# A nanobody interface with an actinomycete thioredoxin

## The starting design

The starting design is a 114-residue nanobody (VHH) directed at a thioredoxin from Actinomycetes, and it has no dependable modelled position on that target. All structures and outcomes described here are computed predictions, not laboratory measurements.

Target sequence, possibly a single domain of the protein: MSDIVACVGCGQRNRIRPIATGTPVCGKCRKPLPWITVADDVTFAGIVEQSPLPVVVDLWAAWCMPCRMVGPALEQVARDLAGRVKLVKVDVDRAPVLSRRFAVQAVPTLLVMKGGEVEARQSGAAPAAVLRRWVEQALSL

Starting nanobody: DVQLQESGGGLVQAGGSLRLSCAASGSLLRFNAKGWWRQAPGKEREFVARIYGDGSIVLADSVKGRFTISIDSAENTLALQMNRLKPEDTAVYYCFAANTTRYWGQGTQVTVSS

Predicted starting complex, target first:
């Protein structure tokens, strides 16, 4: 998990915490920063369910070849929608309770969550542009 | 679905070798990832080795140089050759096969004694 992010607008390095009450912004230029982190069975409630932003949840596994494309594509969506969404990655091999809770039958499984509720669910890989539109539609953006 | 059955576990002295096998009810070659995990008492299950459909192999750092993973397509079995075994290799070893879903075997006990 990386907690240092360079601002795309000015290059300033910023520390972003997995849990915060407000939306992360650059300390120098005040532009929104992409909020990307990881969660497991223990941290999910704080990182996802209590998030000040809607959360895109990427349920993935190392043995899943399509997950190798989806992860970077969702990171691009998090950058494009900085200030509007939080991306949280969950390794299903380290999160058996979450895997059962969300009935993960296949990976990747993608969720859009708002206020602890699942707003949209999708399985399988897609290009970043498709995923961005899916997220925007789920959140009425 | 696929059913996976491990065999070849047992008791071995430190420095010794064991070969684990995993038989599958359907062709292992249809799965994009096949491999082995292990779980020692009181610990979380940990990754050991994985082979992908393109033949590429990933080994955990703790077993690199000592363990070899392979597939025998004629016998439709996945194997784990374990050399220079250490007491810390003691665990239940689980076979897995996966595409977008993952299937586990029931496990075979490996015990390495001093």
């Amino acid at each position: 998990m990386s907690d240092i992010v360079a601002c795309v607008g000015c290059g300033q390095r910023n520390r972003i915490r997995p849990i915060a009450t407000g939306t992360p912004v650059c300390g120098k230029c005040r532009k929104p920063l992409p909020w990307i982190t990881v969660a497991d069975d223990v941290t999910f409630a704080g990182i996802v369910e209590q998030s000040p932003l809607p959360v895109v949840v990427d349920l993935w596994a190392a043995w899943c070849m399509p997950c190798r494309m989806v992860g970077p594509a969702l990171e691009q969506v998090a950058r494009d929608l900085a200030g509007r969404v939080k991306l949280v990655k969950v390794d299903v091999d380290r999160a058996p309770v979450l895997s059962r809770r969300f009935a993960v039958q296949a990976v990747p499984t993608l969720l859009v969550m708002k206020g602890g509720e699942v707003e949209a669910r999708q399985s399988g890989a897609a290009p970043a542009a498709v995923l961005r539109r899916w997220v925007e539609q789920a959140l009425s953006l | 679905d696929v059913q996976l059955q491990e065999s070849g576990g047992g008791l071995v002295q430190a420095g010794g070798s064991l070969r684990l096998s995993c038989a599958a009810s359907g062709s292992l070659l249809r799965f994009n990832a096949k491999g082995w995990w292990r779980q020692a008492p009181g610990k979380e299950r940990e990754f050991v080795a994985r082979i992908y459909g393109d033949g590429s192999i990933v080994l955990a750092d703790s077993v690199k140089g000592r363990f070899t993973i392979s597939i025998d397509s004629a016998e439709n079995t996945l194997a784990l050759q374990m050399n220079r075994l250490k007491p810390e290799d003691t665990a239940v070893y689980y076979c897995f096969a996966a595409n977008t879903t993952r299937y586990w075997g029931q496990g075979t006990q490996v015990t390495v004694s001093s």

Residues are numbered sequentially along each chain, not by an antibody numbering scheme. Every swap is made in the nanobody. Each mutant is built from and compared with the parent sequence, meaning the best design so far.

## CDR3 and position 50

The double swap R50→V + T101→L is predicted to impair binding. It removes a positive charge from CDR2 and replaces a small polar CDR3 residue with a hydrophobic one. Neither parent nor mutant docks convincingly, so there are no reliable contacts to explain the difference.

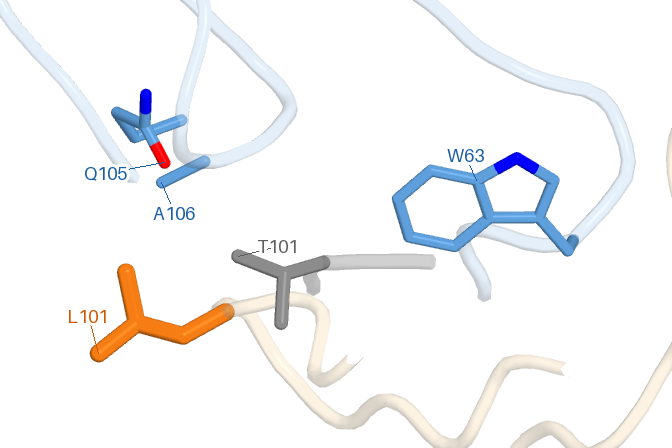
The T101→L swap near target W63, Q105 and A106, with the old side chain in gray, the new one in orange and target residues in blue. Here and below, any dashes link polar atoms that lie close in one sampled model; the text counts only contacts that most of the models share.

With R102→Q, the modelled interface deteriorates. Glutamine keeps a long polar side chain in CDR3 but gives up arginine's charge. The placement on the target stays uncertain, so no particular lost contact can be blamed.

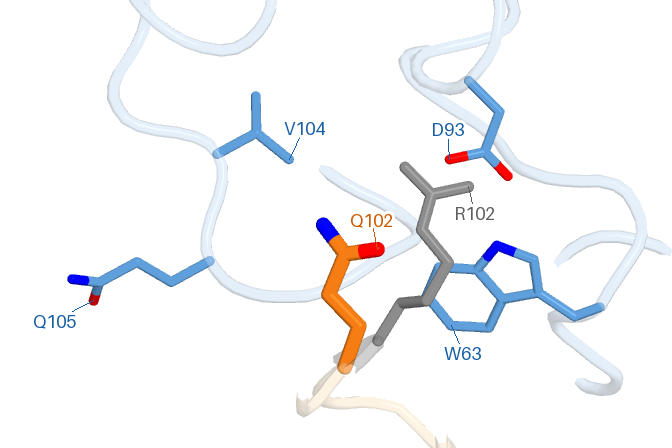
The R102→Q swap with target W63, D93, V104 and Q105.

The mutant T100→V + R102→E is a poorer predicted binder. Valine has threonine's shape without its hydroxyl, while glutamate reverses the charge at 102. No trustworthy pose emerges, and the effects of the two swaps cannot be separated.

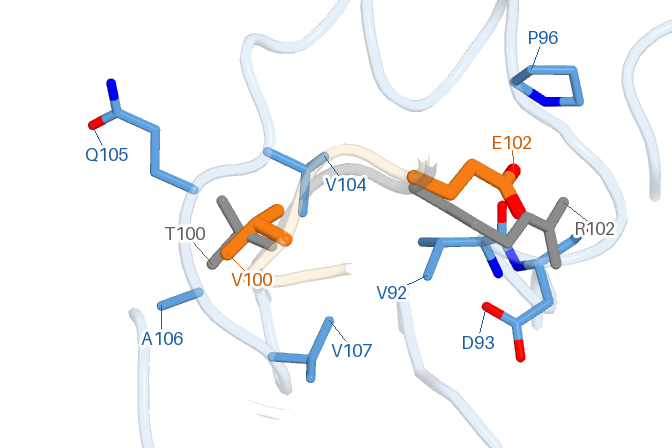
The T100→V + R102→E swaps, with the old binder laid onto the new pose, beside target V92, D93, P96 and V104 to V107.

N99→D is predicted to impair binding. The swap adds a negative charge to CDR3 with almost no change in size. The nanobody still has no settled position, leaving the cause unclear.

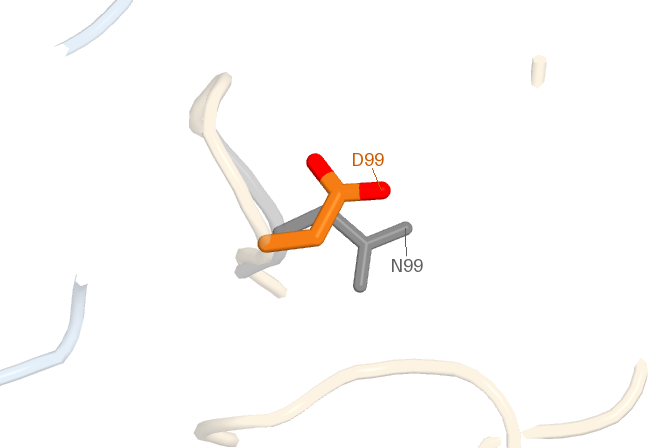
The N99→D swap, with no target residue close enough to be drawn.

Made alone, T101→L gives a poorer predicted binder. Leucine adds hydrophobic surface but produces no convincing docking. The swap is therefore unfavorable even when the nanobody keeps R50.

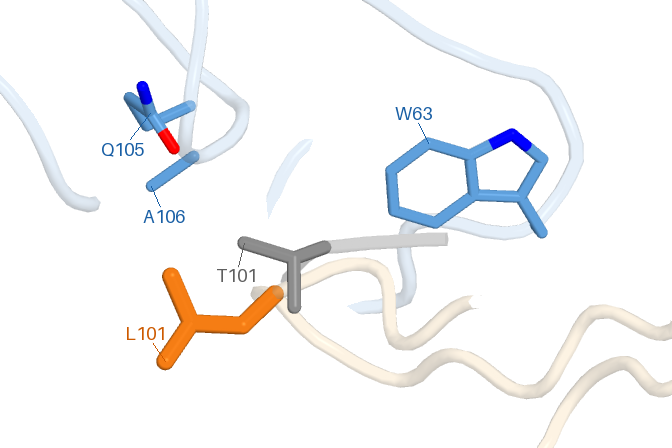
The T101→L swap with target W63, Q105 and A106.

The modelled interface deteriorates with T101→D + R102→S. Together these swaps make this stretch of CDR3 more acidic and remove a long side chain. The pose is again too uncertain to interpret, and the starting design remains the parent sequence.

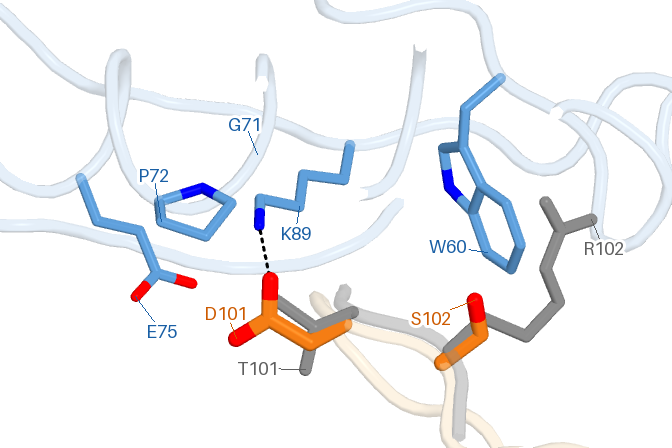
The T101→D + R102→S swaps, with the old binder laid onto the new pose, beside target W60, G71, P72, E75 and K89.

T101→I is predicted to improve binding greatly. The nanobody now takes up a credible pose, with I101 resting against target A106, whose methyl group suits a nonpolar partner. Hydrophobicity cannot be the whole explanation, because leucine did not help. Isoleucine branches at the β-carbon, as threonine does, so it may preserve an extended loop shape while offering more surface for packing. This mutant becomes the parent sequence.

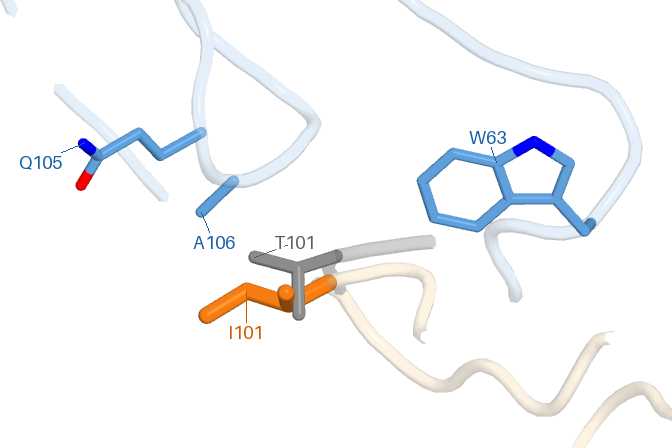
The T101→I swap with target W63, Q105 and A106.

## Contacts from CDR2 and CDR3

Y52→E makes a much poorer predicted binder. In the parent sequence, the CDR2 tyrosine hydrogen-bonds to the backbone of target A62 and lies against target R68. Glutamate exchanges these contacts for a salt bridge with R68. In this background, the charge pair apparently cannot make up for the lost ring packing and hydrogen bond.

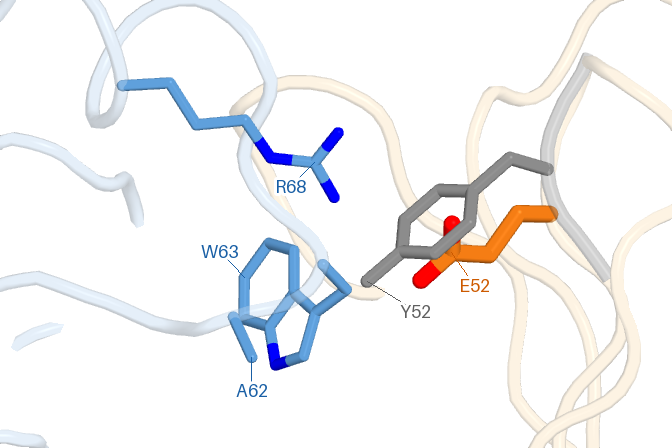
The Y52→E swap with target A62, W63 and R68.

With R50→G + T100→N, the modelled interface deteriorates sharply. The parent's R50 packs against target W63, and its T100 forms a backbone-to-backbone hydrogen bond with target V107. The mutant has no reliable pose. Glycine removes the side chain that met W63, and asparagine, though capable of the same backbone bond, may favor a different loop shape. Either swap, or both, could be responsible.

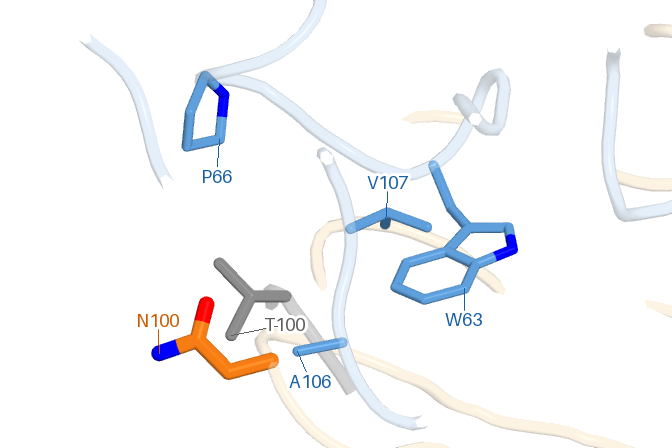
The T100→N swap with target W63, P66, A106 and V107.

## CDR1 and position 99

The pair N32→W + N99→D is predicted to improve binding. In CDR1, N32 hydrogen-bonds to the backbone of target W63 and touches target M65. Tryptophan gives up that bond but lies against both M65 and R68 of the target, and its broad ring is well suited to methionine and arginine side chains. Nanobody residue 99 only grazes target W63 and C64 as asparagine, and also brushes M65 as aspartate.

The tryptophan is a tempting explanation, but it is never tested alone, and the earlier N99→D mutant came from a parent with no settled pose. Credit belongs to the pair, and both swaps join I101 in the parent sequence.

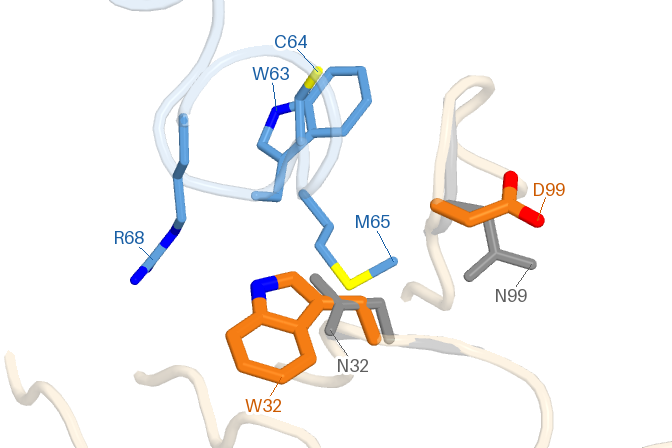
The N32→W + N99→D swaps with target W63, C64, M65 and R68.

D99→R is predicted to impair binding severely. Although the aspartate makes only glancing contact with target W63, C64 and M65, replacing it leaves the nanobody without a credible pose. Such light contacts do not explain so large an effect. Arginine's length or opposite charge may disturb CDR3 or its approach to the target.

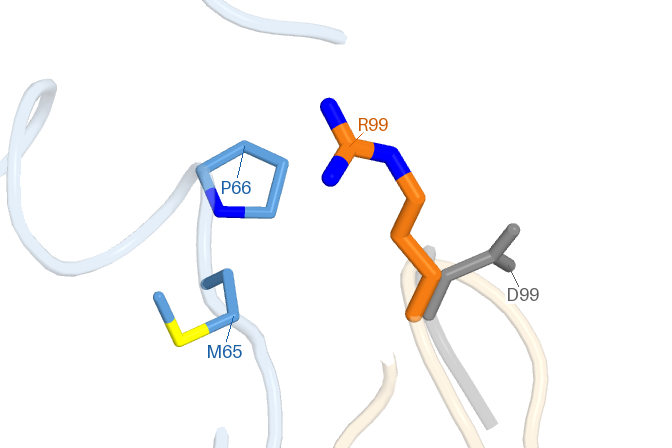
The D99→R swap with target M65 and P66.

The mutant D99→F + R102→Y is a far poorer predicted binder. The parent's R102 does two jobs, packing against target W63 and forming a salt bridge with target D93. Tyrosine cannot supply that charge, and phenylalanine puts a bulky ring where the small D99 skimmed the surface. The docking becomes unreliable, with no way to divide the effect between the swaps.

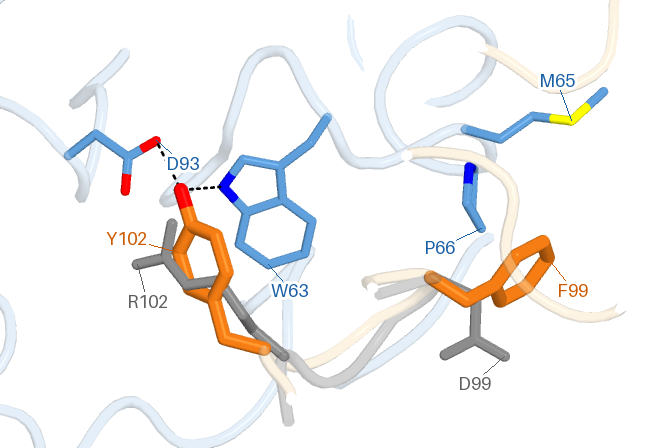
The D99→F + R102→Y swaps with target W63, M65, P66 and D93.

## Position 52 in CDR2

With Y52→F, the modelled interface deteriorates. In the current parent sequence, the tyrosine's contribution is its hydrogen bond to the backbone of target A62. Phenylalanine lacks the hydroxyl and only brushes target A62, W63 and R68. This suggests that the ring alone offers little without a polar interaction.

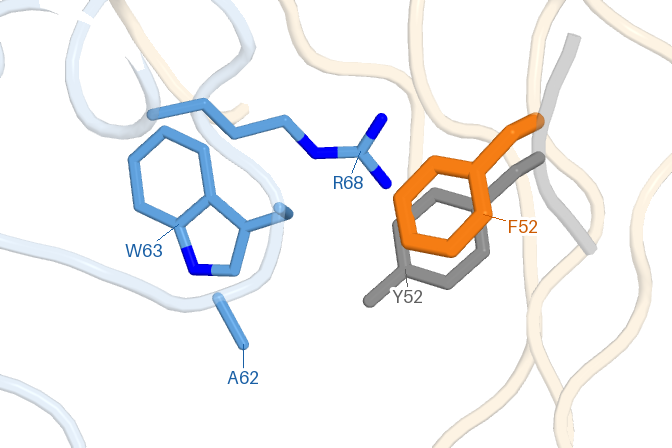
The Y52→F swap with target A62, W63 and R68.

Y52→K + D99→S is predicted to impair binding greatly. The parent's hydrogen bond to target A62 and the light contacts of D99 give way to an uncertain pose. Lysine could be repelled by target R68, but serine also removes the charge at 99, so the cause remains open.

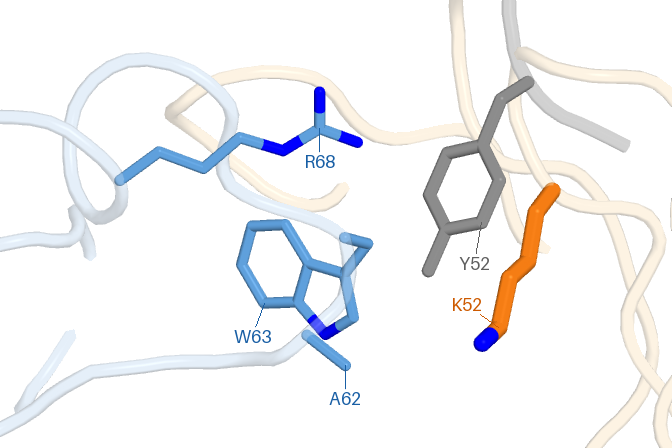
The Y52→K swap with target A62, W63 and R68.

Y52→E, made in the current parent sequence, gives a better predicted binder and is carried forward. Glutamate replaces the hydrogen bond to target A62 with a salt bridge to target R68. Nanobody R50 also comes to rest against A62 and moves close to R68, a meeting of like charges that the glutamate may help offset.

The same swap formed the same salt bridge earlier and was strongly unfavorable. The two parents differ only by N32→W + N99→D. In the earlier one, Y52 packed against R68, whereas in the later one W32 does so and Y52 does not. Plausibly, the tyrosine has become cheaper to lose. The value of a swap can depend on the residues around it.

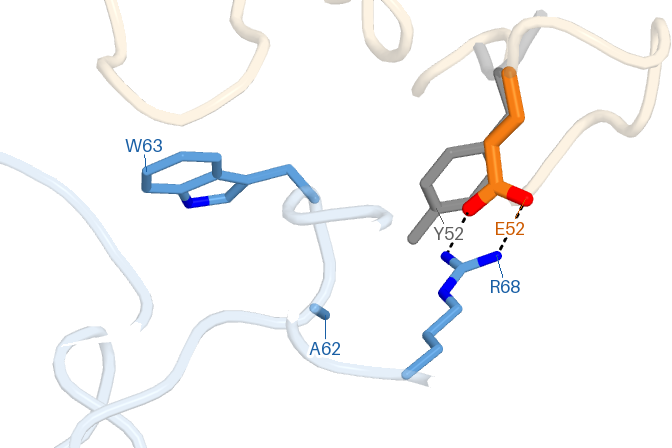
The Y52→E swap with target A62, W63 and R68.

## The complete interface

The best design overall carries N32→W + Y52→E + N99→D + T101→I. It is a far better predicted binder than the starting design, although its modelled interface is only moderately confident.

Final nanobody: DVQLQESGGGLVQAGGSLRLSCAASGSLLRFWAKGWWRQAPGKEREFVARIEGDGSIVLADSVKGRFTISIDSAENTLALQMNRLKPEDTAVYYCFAADTIRYWGQGTQVTVSS

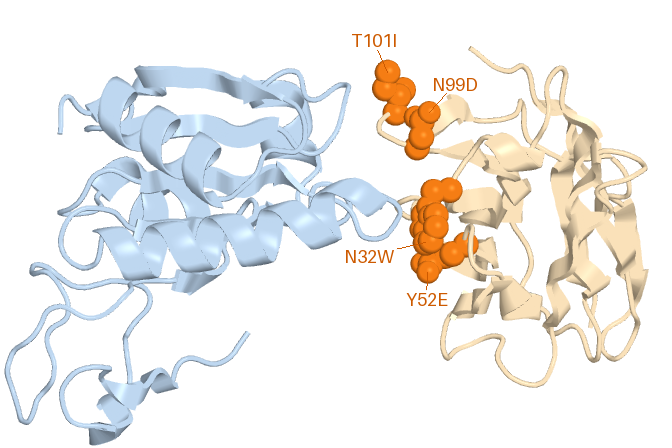
The whole final complex, with the target in pale blue, the binder in pale orange and the side chains that differ from the start as orange spheres.

## What this thioredoxin wants from a binder

The predictions favor nonpolar packing around target W63, M65 and A106, supported by complementary charges at target R68 and D93. Nanobody A33, A98 and R102 pack against W63, while W32 covers M65, R50 meets A62 and framework W37 lies against D93. The roles of A33, W37 and A98 rest on the model alone, since none was varied.

In CDR3, the predictions favor a hydrophobic, β-branched isoleucine at 101 against target A106, next to T100, whose backbone pairs with target V107. They also favor keeping arginine at 102, where it provides both packing and a salt bridge to D93. A large aromatic at 32 is favored together with a small acidic residue at 99. Once that pair is present, glutamate facing target R68 is preferred at 52, with tyrosine as the choice otherwise.

The predictions argue against leucine at 101, arginine at 99 and phenylalanine at 52. Every mutant that replaces R50 or R102, or puts lysine at 52, also fares worse, though most of that evidence comes from combined swaps. A salt bridge alone does not guarantee a gain in predicted binding, so each one needs judging together with the packing it displaces.